Side-chain swaps in a minibinder for a Bradyrhizobium response regulator

The target, a two-component system response regulator from Bradyrhizobium: MPDTRNSATSEAGVGPPSQKSMIYVVDDDHDVRKSLRFLLEAEGFDVRTFRSGTGLLGSSTRHRADCLVVDYKMAEIDGLELAHRLRRLGVSTPVVLITGYPDENISAKATSVGVRQVVLKPNLEDNLVECVRNAINVRRAAGQP

The starting binder, 65 residues long: MKKKKKKKRKKRKRVKALLEHVIQLIERAINLFKNGISEEQREKIILYLELAIGILKKIIEIIKQ

The predicted pose of the binder on its target:
């Protein structure tokens, strides 16, 4: 008679698990963009790639990512400068900086420009995805839906 | 039985394409190394090799399934 306990099933079966977190990847190297897209998509993310920081800054959807994965060294605008400019435009999206040769000073440099998550290391598949998930979770815990 | 055979063939195609991409990453690293090494090129070489390792680890996971 009172078998209207559908609220639990409707939330579990209809909710937005199809709404994957969107990751923007910014790197001027085609092979790096292709590799990062694969690694992130394999972990259940949607991915969009940009060839340059200026391409991302000029995009009308620049604020729609849940996390940015950005190459530290880029020719026109490096990853730290890109993060800084995004913050000035009011884009609060978490930024994960990547490099092929991380050093201990990169975290301090990233913090000085307001970047929270820094740098991939050897064993990238474990570090990249975890960094991205942590960045998204910290943003959501801070009350940004 | 037919579905399992098709899934294995599709998996092999996917693995082949990923291995070809890994080869490209390694070739890019070797080419940078042959042309001399600046600090910027060294960082790129390391990145290509780390990405190749990451993809290879994922290939192993795919094969295990």
């Amino acid at each position: 008679m009172p078998d209207t306990r559908n609220s639990a099933t409707s939330e579990a079966g209809v909710g937005p698990p199809s709404q994957k977190s969107m990751i923007y990847v910014v790197d001027d190297d085609h092979d790096v963009r292709k590799s990062l897209r694969f690694l992130l998509e394999a972990e259940g993310f949607d991915v969009r790639t940009f060839r340059s920081g200026t391409g991302l800054l000029g995009s009308s959807t620049r604020h729609r990512a849940d996390c940015l994965v950005v190459d530290y060294k880029m020719a026109e605008i490096d990853g730290l400068e890109l993060a800084h400019r995004l913050r000035r435009l009011g884009v609060s999206t978490p930024v994960v900086l990547i490099t092929g040769y991380p050093d201990e000073n990169i975290s301090a440099k990233a913090t000085s420009v307001g970047v929270r998550q820094v740098v991939l290391k050897p064993n990238l598949e474990d570090n990249l995805v975890e960094c991205v998930r942590n960045a998204i979770n910290v943003r959501r815990a801070a009350g940004q839906p | 039985m037919k579905k399992k055979k098709k899934k294995k063939r599709k998996k092999r195609k996917r693995v082949k394409a990923l291995l070809e991409h890994v080869i490209q990453l390694i070739e890019r690293a070797i080419n940078l190394f042959k042309n001399g090494i600046s600090e910027e090129q060294r960082e790129k070489i390391i990145l290509y090799l780390e990405l190749a390792i990451g993809i290879l680890k994922k290939i192993i996971e795919i094969i295990k399934q």

The site centred on a target helix bearing Val32, Ser35, Phe38 and Leu39, with Asp29 and Asp31 at one end and Glu43 at the other. Beside it lay the target's Lys73, Gly100, Tyr101 and the stretch from Lys121 to Glu125. The binder's second helix made most of the starting contacts, while its first contributed Leu18, His21 and Arg28.

All structures and outcomes here were computed, and none was tested by experiment. Each step was compared with the baseline, the best design up to that point.

Step 1. Introducing K44Q and I46A gave no shift in predicted binding. The binder's Lys44 had formed a salt bridge with target Asp29, which neutral glutamine only grazed. Alanine at 46 kept the contact with target Tyr101 but no longer reached Gly100. Neither lost contact seemed essential in this setting, and the baseline stayed as it was.

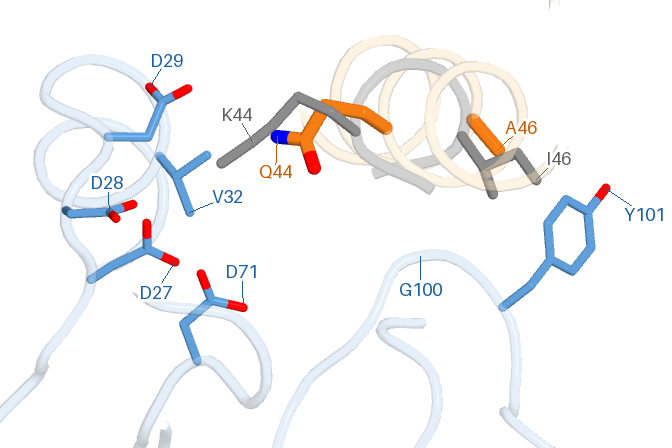
K44Q and I46A near target Asp29, Gly100 and Tyr101, with old side chains in gray, new ones in orange and target residues in blue. Throughout, dashed lines are the polar contacts of just the one model drawn; the text counts only contacts that most of the models share.

Step 2. In this model, E50V and I62M appeared to leave the binder better at binding the target. Glutamate at 50 had rested against target Pro122, whereas valine also reached Leu124 and Glu125. A small nonpolar group plausibly suited this patch better than an acid near another acid. Met62 only brushed target Phe38, and the binder's Glu43 gained a salt bridge to target Lys121. Both swaps were kept.

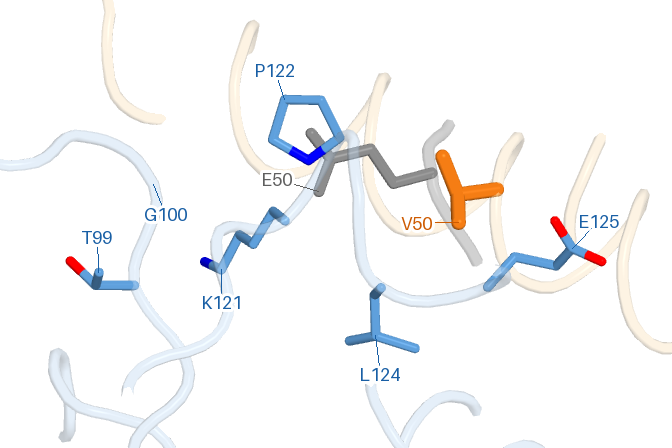
E50V beside target Pro122, Leu124 and Glu125.

Step 3. In the presence of Q24R and I55V, predicted binding appeared unaffected. Arg24 made a salt bridge with target Asp31, which glutamine had scarcely reached. Valine at 55, a carbon shorter than isoleucine, held on to target Phe38 and Leu39 but lost Ser35. A gain and a loss may have cancelled, or neither mattered much. The baseline was unchanged.

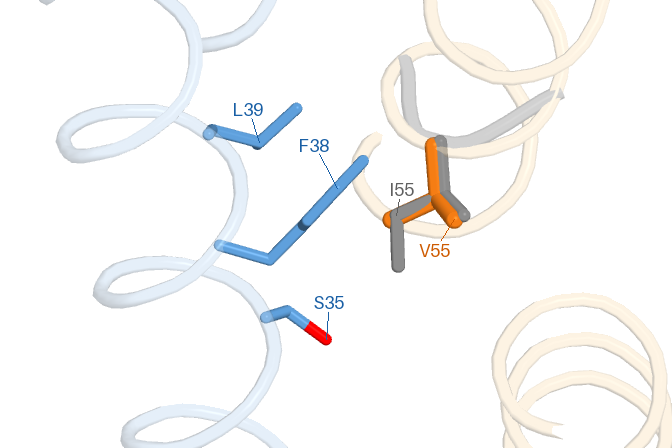
I55V facing target Ser35, Phe38 and Leu39.

Step 4. The binder bearing E40D and L47E was predicted to engage the target more tightly than the baseline did. Asp40 formed a salt bridge with target Lys73, where glutamate had made no lasting contact. Glu47 kept leucine's contacts with target Val32 and Lys121 and added a salt bridge to that lysine, while the binder's Glu43 switched its charge pairing from Lys121 to Lys73. Matching acids to these lysines apparently outweighed bringing Glu47 close to target Asp27. Both swaps were carried forward.

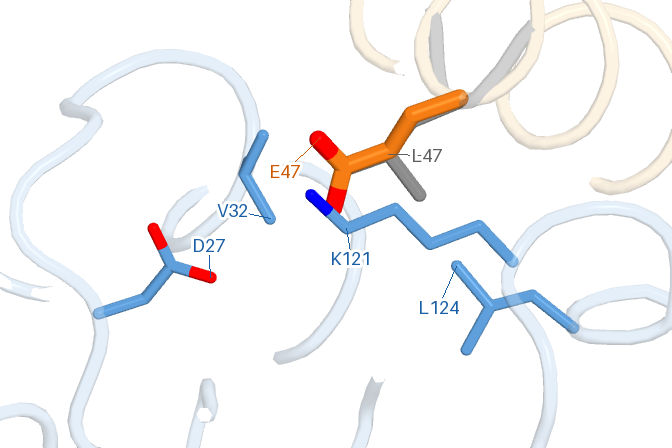
L47E among target Asp27, Val32 and Lys121.

Step 5. The computed verdict on D40E and V50E was reduced binding. With the longer glutamate back at 40, neither that residue nor the binder's Glu43 paired with target Lys73. Glu50 hydrogen-bonded to the backbone of target Glu125, but lost Leu124 and set its charge near Glu125's own. Either reversal could have done the damage, and both were dropped.

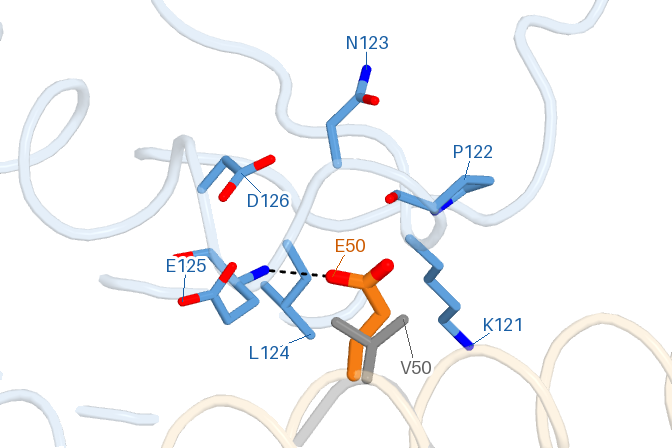
V50E near target Pro122, Leu124 and Glu125.

Step 6. Predicted binding after A17D and G54M was better than that of the baseline. Glycine at 54, having no side chain, had hardly met target Leu39 and Glu125. Methionine lay against both and against Leu124, although the binder's Val50 lost touch with Glu125. Position 17 had no steady contact before or after, so filling a largely nonpolar gap was the likelier explanation. The pair entered the baseline.

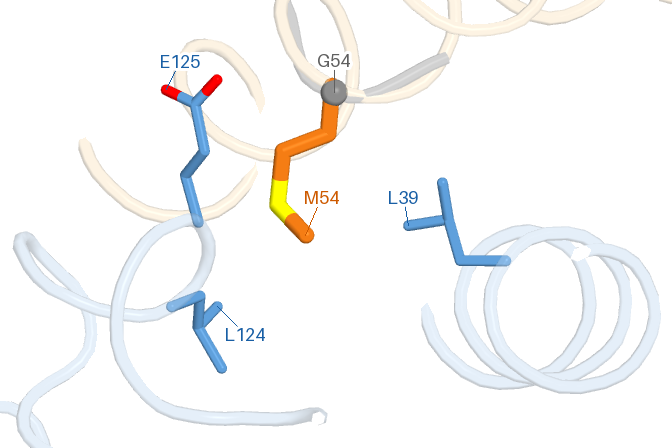
G54M with target Leu39, Leu124 and Glu125.

Step 7. Introducing Q24T, F33Y and S38T brought an improvement in predicted binding. Threonine at 24 merely skimmed target Asp31, as glutamine had, and binder positions 33 and 38 stayed off the interface. The contacts did not explain the gain. All three swaps were retained.

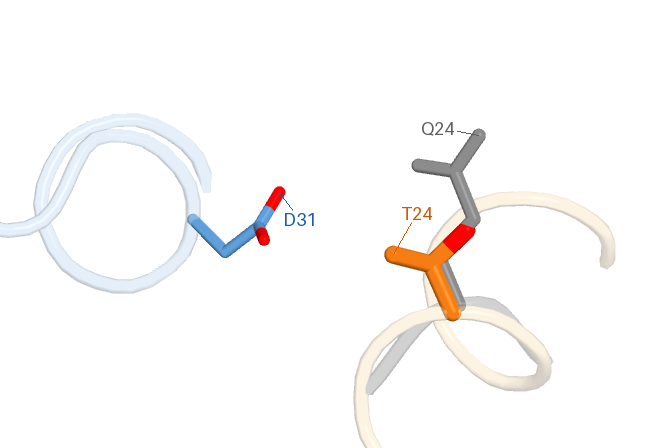
Q24T near target Asp31.

Step 8. In this model, K13E and E27K appeared to make the binder better at binding the target. Both reversed a charge on the binder's first helix, and neither position held a target contact before or after. An effect within the binder was possible, but the interface offered no explanation. This design became the baseline.

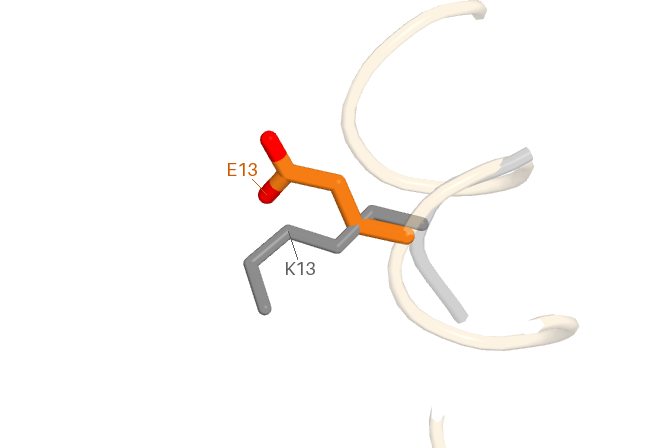
K13E on the binder, with no target residue close enough to be drawn.

Step 9. With E39D and K58V present, predicted binding appeared greatly diminished. The binder's Glu39 had leaned on target Tyr101 and made a backbone hydrogen bond to it, and Asp39 did neither. Lys58 had laid its long stem across target Phe38 and Ala42 and paired its charged tip with target Glu43. Short, uncharged valine kept only Phe38. With losses at both ends of the helix, the blame could not be assigned, and the swaps were discarded.

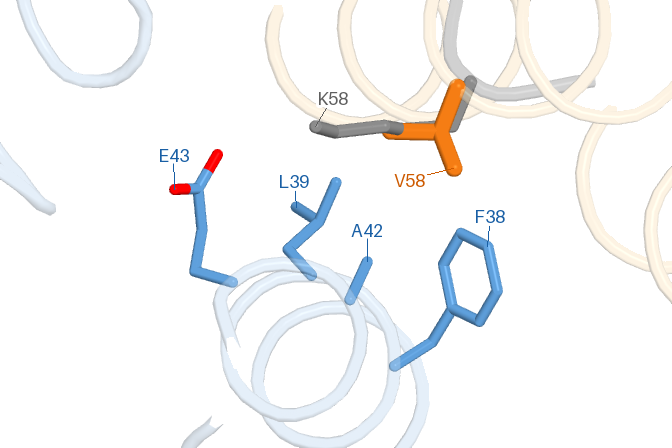
K58V opposite target Phe38, Ala42 and Glu43.

Step 10. The binder bearing L18F, E43Y and K58Y was predicted to engage the target far less tightly than the baseline did. Phe18 met target Phe38, as leucine had. In the baseline, the binder's Glu43 formed salt bridges with target Lys73 and Lys121 and lay against Gly100 and Tyr101, but tyrosine retained only Gly100. Tyr58 touched target Ala42 while losing Phe38 and the salt bridge to target Glu43. Aromatic bulk seemed a poor substitute for paired charges, and none of the swaps was kept.

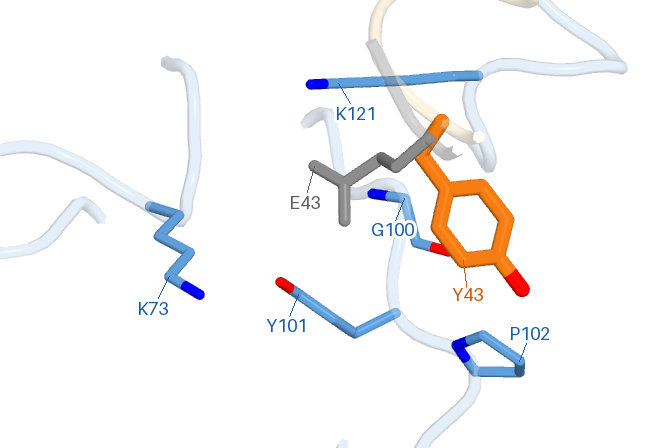
E43Y amid target Lys73, Gly100, Tyr101 and Lys121.

Step 11. The computed verdict on R14L, L18K and I53T was essentially unchanged binding. Leu14 gave up arginine's faint contact with target Phe38, while Lys18 still lay against that ring, as a lysine's hydrocarbon stem can. Position 53 remained on the fringe of target Glu125. The contacts had changed little, and the baseline stood.

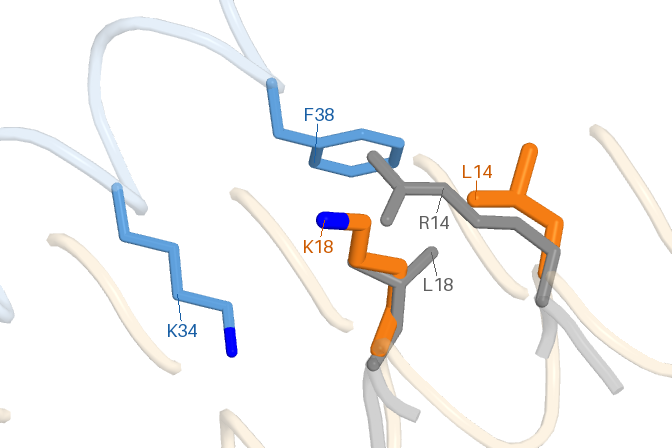
L18K and R14L near target Lys34 and Phe38.

Step 12. Predicted binding after L18M, E39P and I59V was on par with that of the baseline. Methionine preserved the nonpolar contact with target Phe38, and position 59 stayed clear of the target. Pro39 lost the contacts with target Tyr101, and the binder's Arg28 lost its salt bridge to target Asp29, though binder His21 settled against target Ser35 and Phe38. The contacts at 39 thus looked dispensable, which cast suspicion on K58V in step 9. Nothing was carried forward.

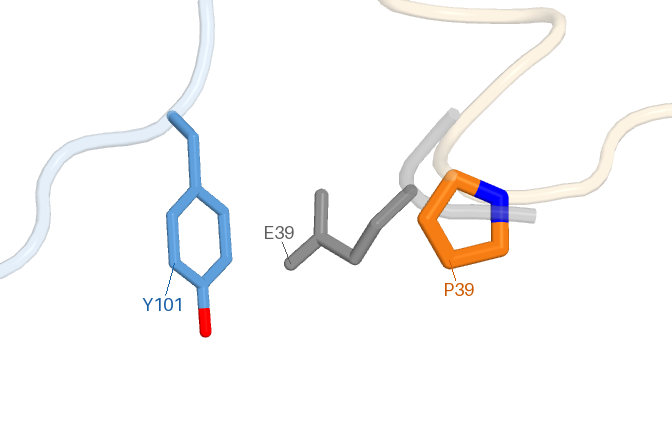
E39P beside target Tyr101.

Step 13. Introducing L18K and I53T produced a steep decline in predicted binding. This time Lys18 made no steady contact with target Phe38, while Thr53 again only grazed target Glu125. The design differed from that of step 11 solely in retaining Arg14. Perhaps that positive charge, one helical turn away, made a lysine at 18 harder to accommodate. The swaps were rejected.

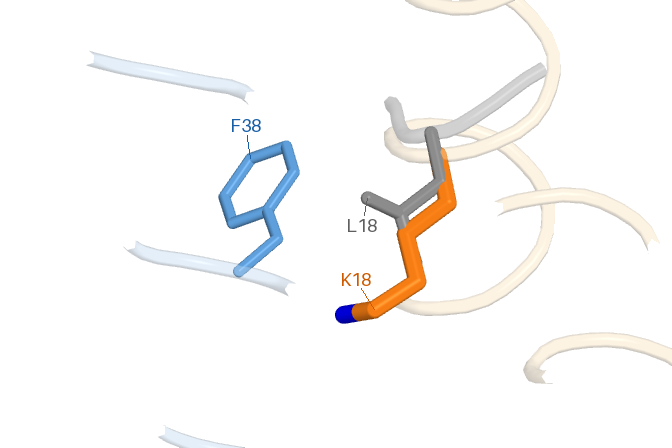
L18K next to target Phe38.

Step 14. In this model, R28K and K58V appeared to leave the binder much worse at binding the target. Arginine's broad charged group at 28 had paired with target Asp29 and Asp31, whereas lysine reached only Asp31. Val58 again kept target Phe38 but lost Ala42 and Glu43. Both swaps removed charge pairing, so either could have contributed, and the baseline remained.

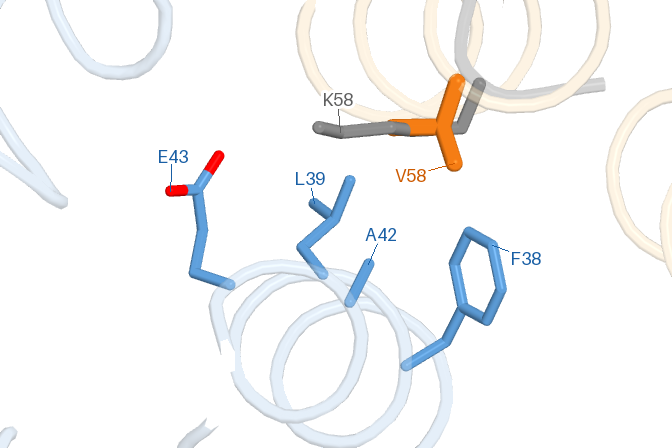
K58V with target Phe38, Leu39, Ala42 and Glu43.

Step 15. In the presence of D40F, E43T and L51I, predicted binding appeared sharply diminished. Phe40 lost aspartate's salt bridge to target Lys73 and its backbone hydrogen bond to Tyr101, which it now only brushed. Thr43 touched just target Gly100, giving up Lys73, Lys121 and Tyr101. Ile51 kept target Val32 and traded Ser35 for Leu124. Stripping acids away from the target's lysines was the most plausible cause, and the swaps were set aside.

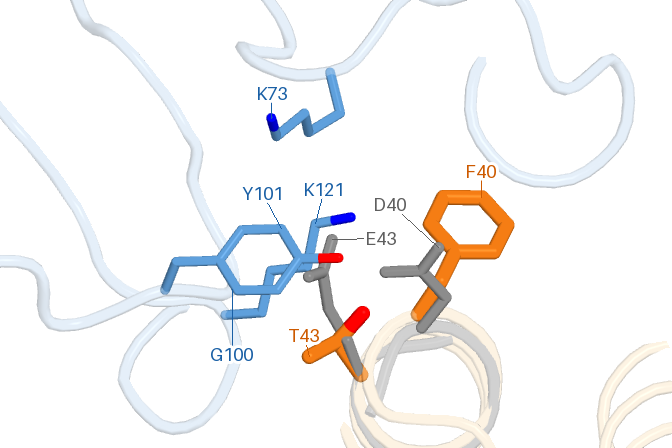
E43T and D40F near target Lys73, Gly100, Tyr101 and Lys121.

Step 16. The binder bearing L18K and K58V was predicted to hold the target far less tightly than the baseline did. Lys18 stayed against target Phe38, and Val58 this time reached both Phe38 and Ala42, but the salt bridge to target Glu43 was gone. Nonpolar contact alone seemed insufficient at 58, although L18K may have shared the blame. Neither swap was adopted.

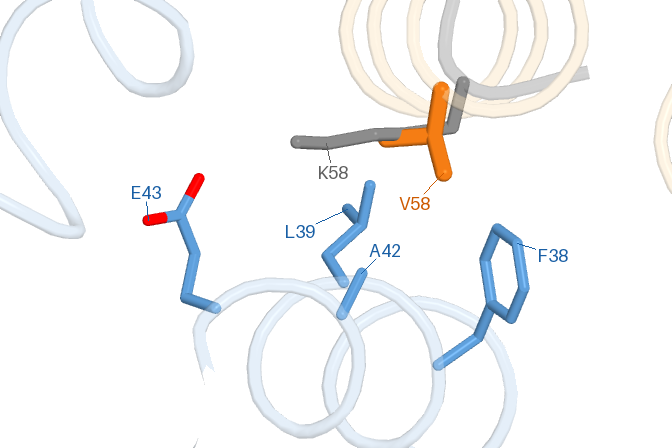
K58V alongside target Phe38, Ala42 and Glu43.

Step 17. The computed verdict on L18K and I37L was greatly reduced binding. Lys18 still met target Phe38, and position 37, in the binder's loop, had no steady contact in either form. The contacts did not account for the fall, but it matched the other designs that combined Lys18 with Arg14. The baseline was retained.

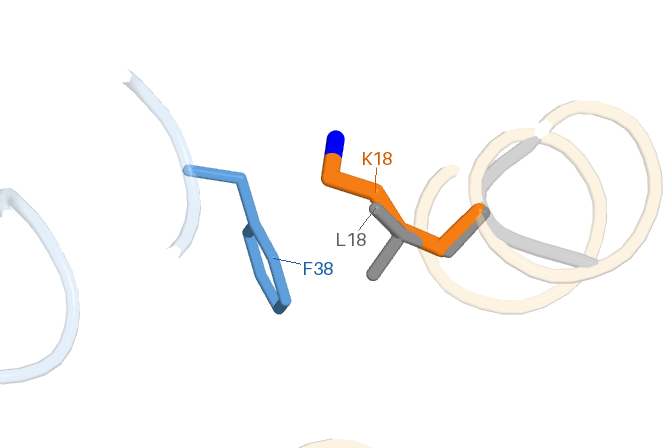
L18K facing target Phe38.

The best design overall was that of step 8, with a confidently modelled interface and predicted binding far better than the start's. It carried K13E, A17D, Q24T, E27K, F33Y, S38T, E40D, L47E, E50V, G54M and I62M.

Its sequence: MKKKKKKKRKKRERVKDLLEHVITLIKRAINLYKNGITEDQREKIIEYLVLAIMILKKIIEMIKQ

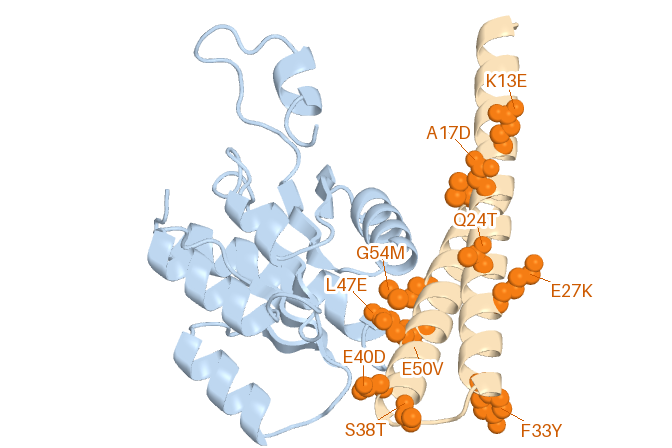
The whole final complex, with the target in pale blue, the binder in pale orange and side chains that differ from the start as orange spheres.

The predictions favored a nonpolar centre flanked by matched charges, though swaps always came in groups and individual roles were largely inferred. In the centre, the binder's Val50 covered target Pro122, Leu51 met Val32 and Ser35, Met54 reached Leu39 and Leu124, and Ile55 lay against Phe38 and Leu39. Leucine at binder position 18 suited target Phe38, and methionine seemed tolerated there.

Toward the target's Lys73 and Lys121, the predictions favored acids of suitable reach: aspartate at binder position 40 and glutamates at 43 and 47. Toward the target's acids, they favored keeping binder Lys58 opposite Glu43 and, less certainly, Arg28 opposite Asp29 and Asp31. Binder His21, Lys44, Tyr48 and Lys57 supplied further polar contacts.

The changes to avoid, on these predictions, were uncharged residues at binder positions 43 and 58, a longer or aromatic side chain at 40, glutamate at 50 beside target Glu125, and lysine at 18 while Arg14 remained.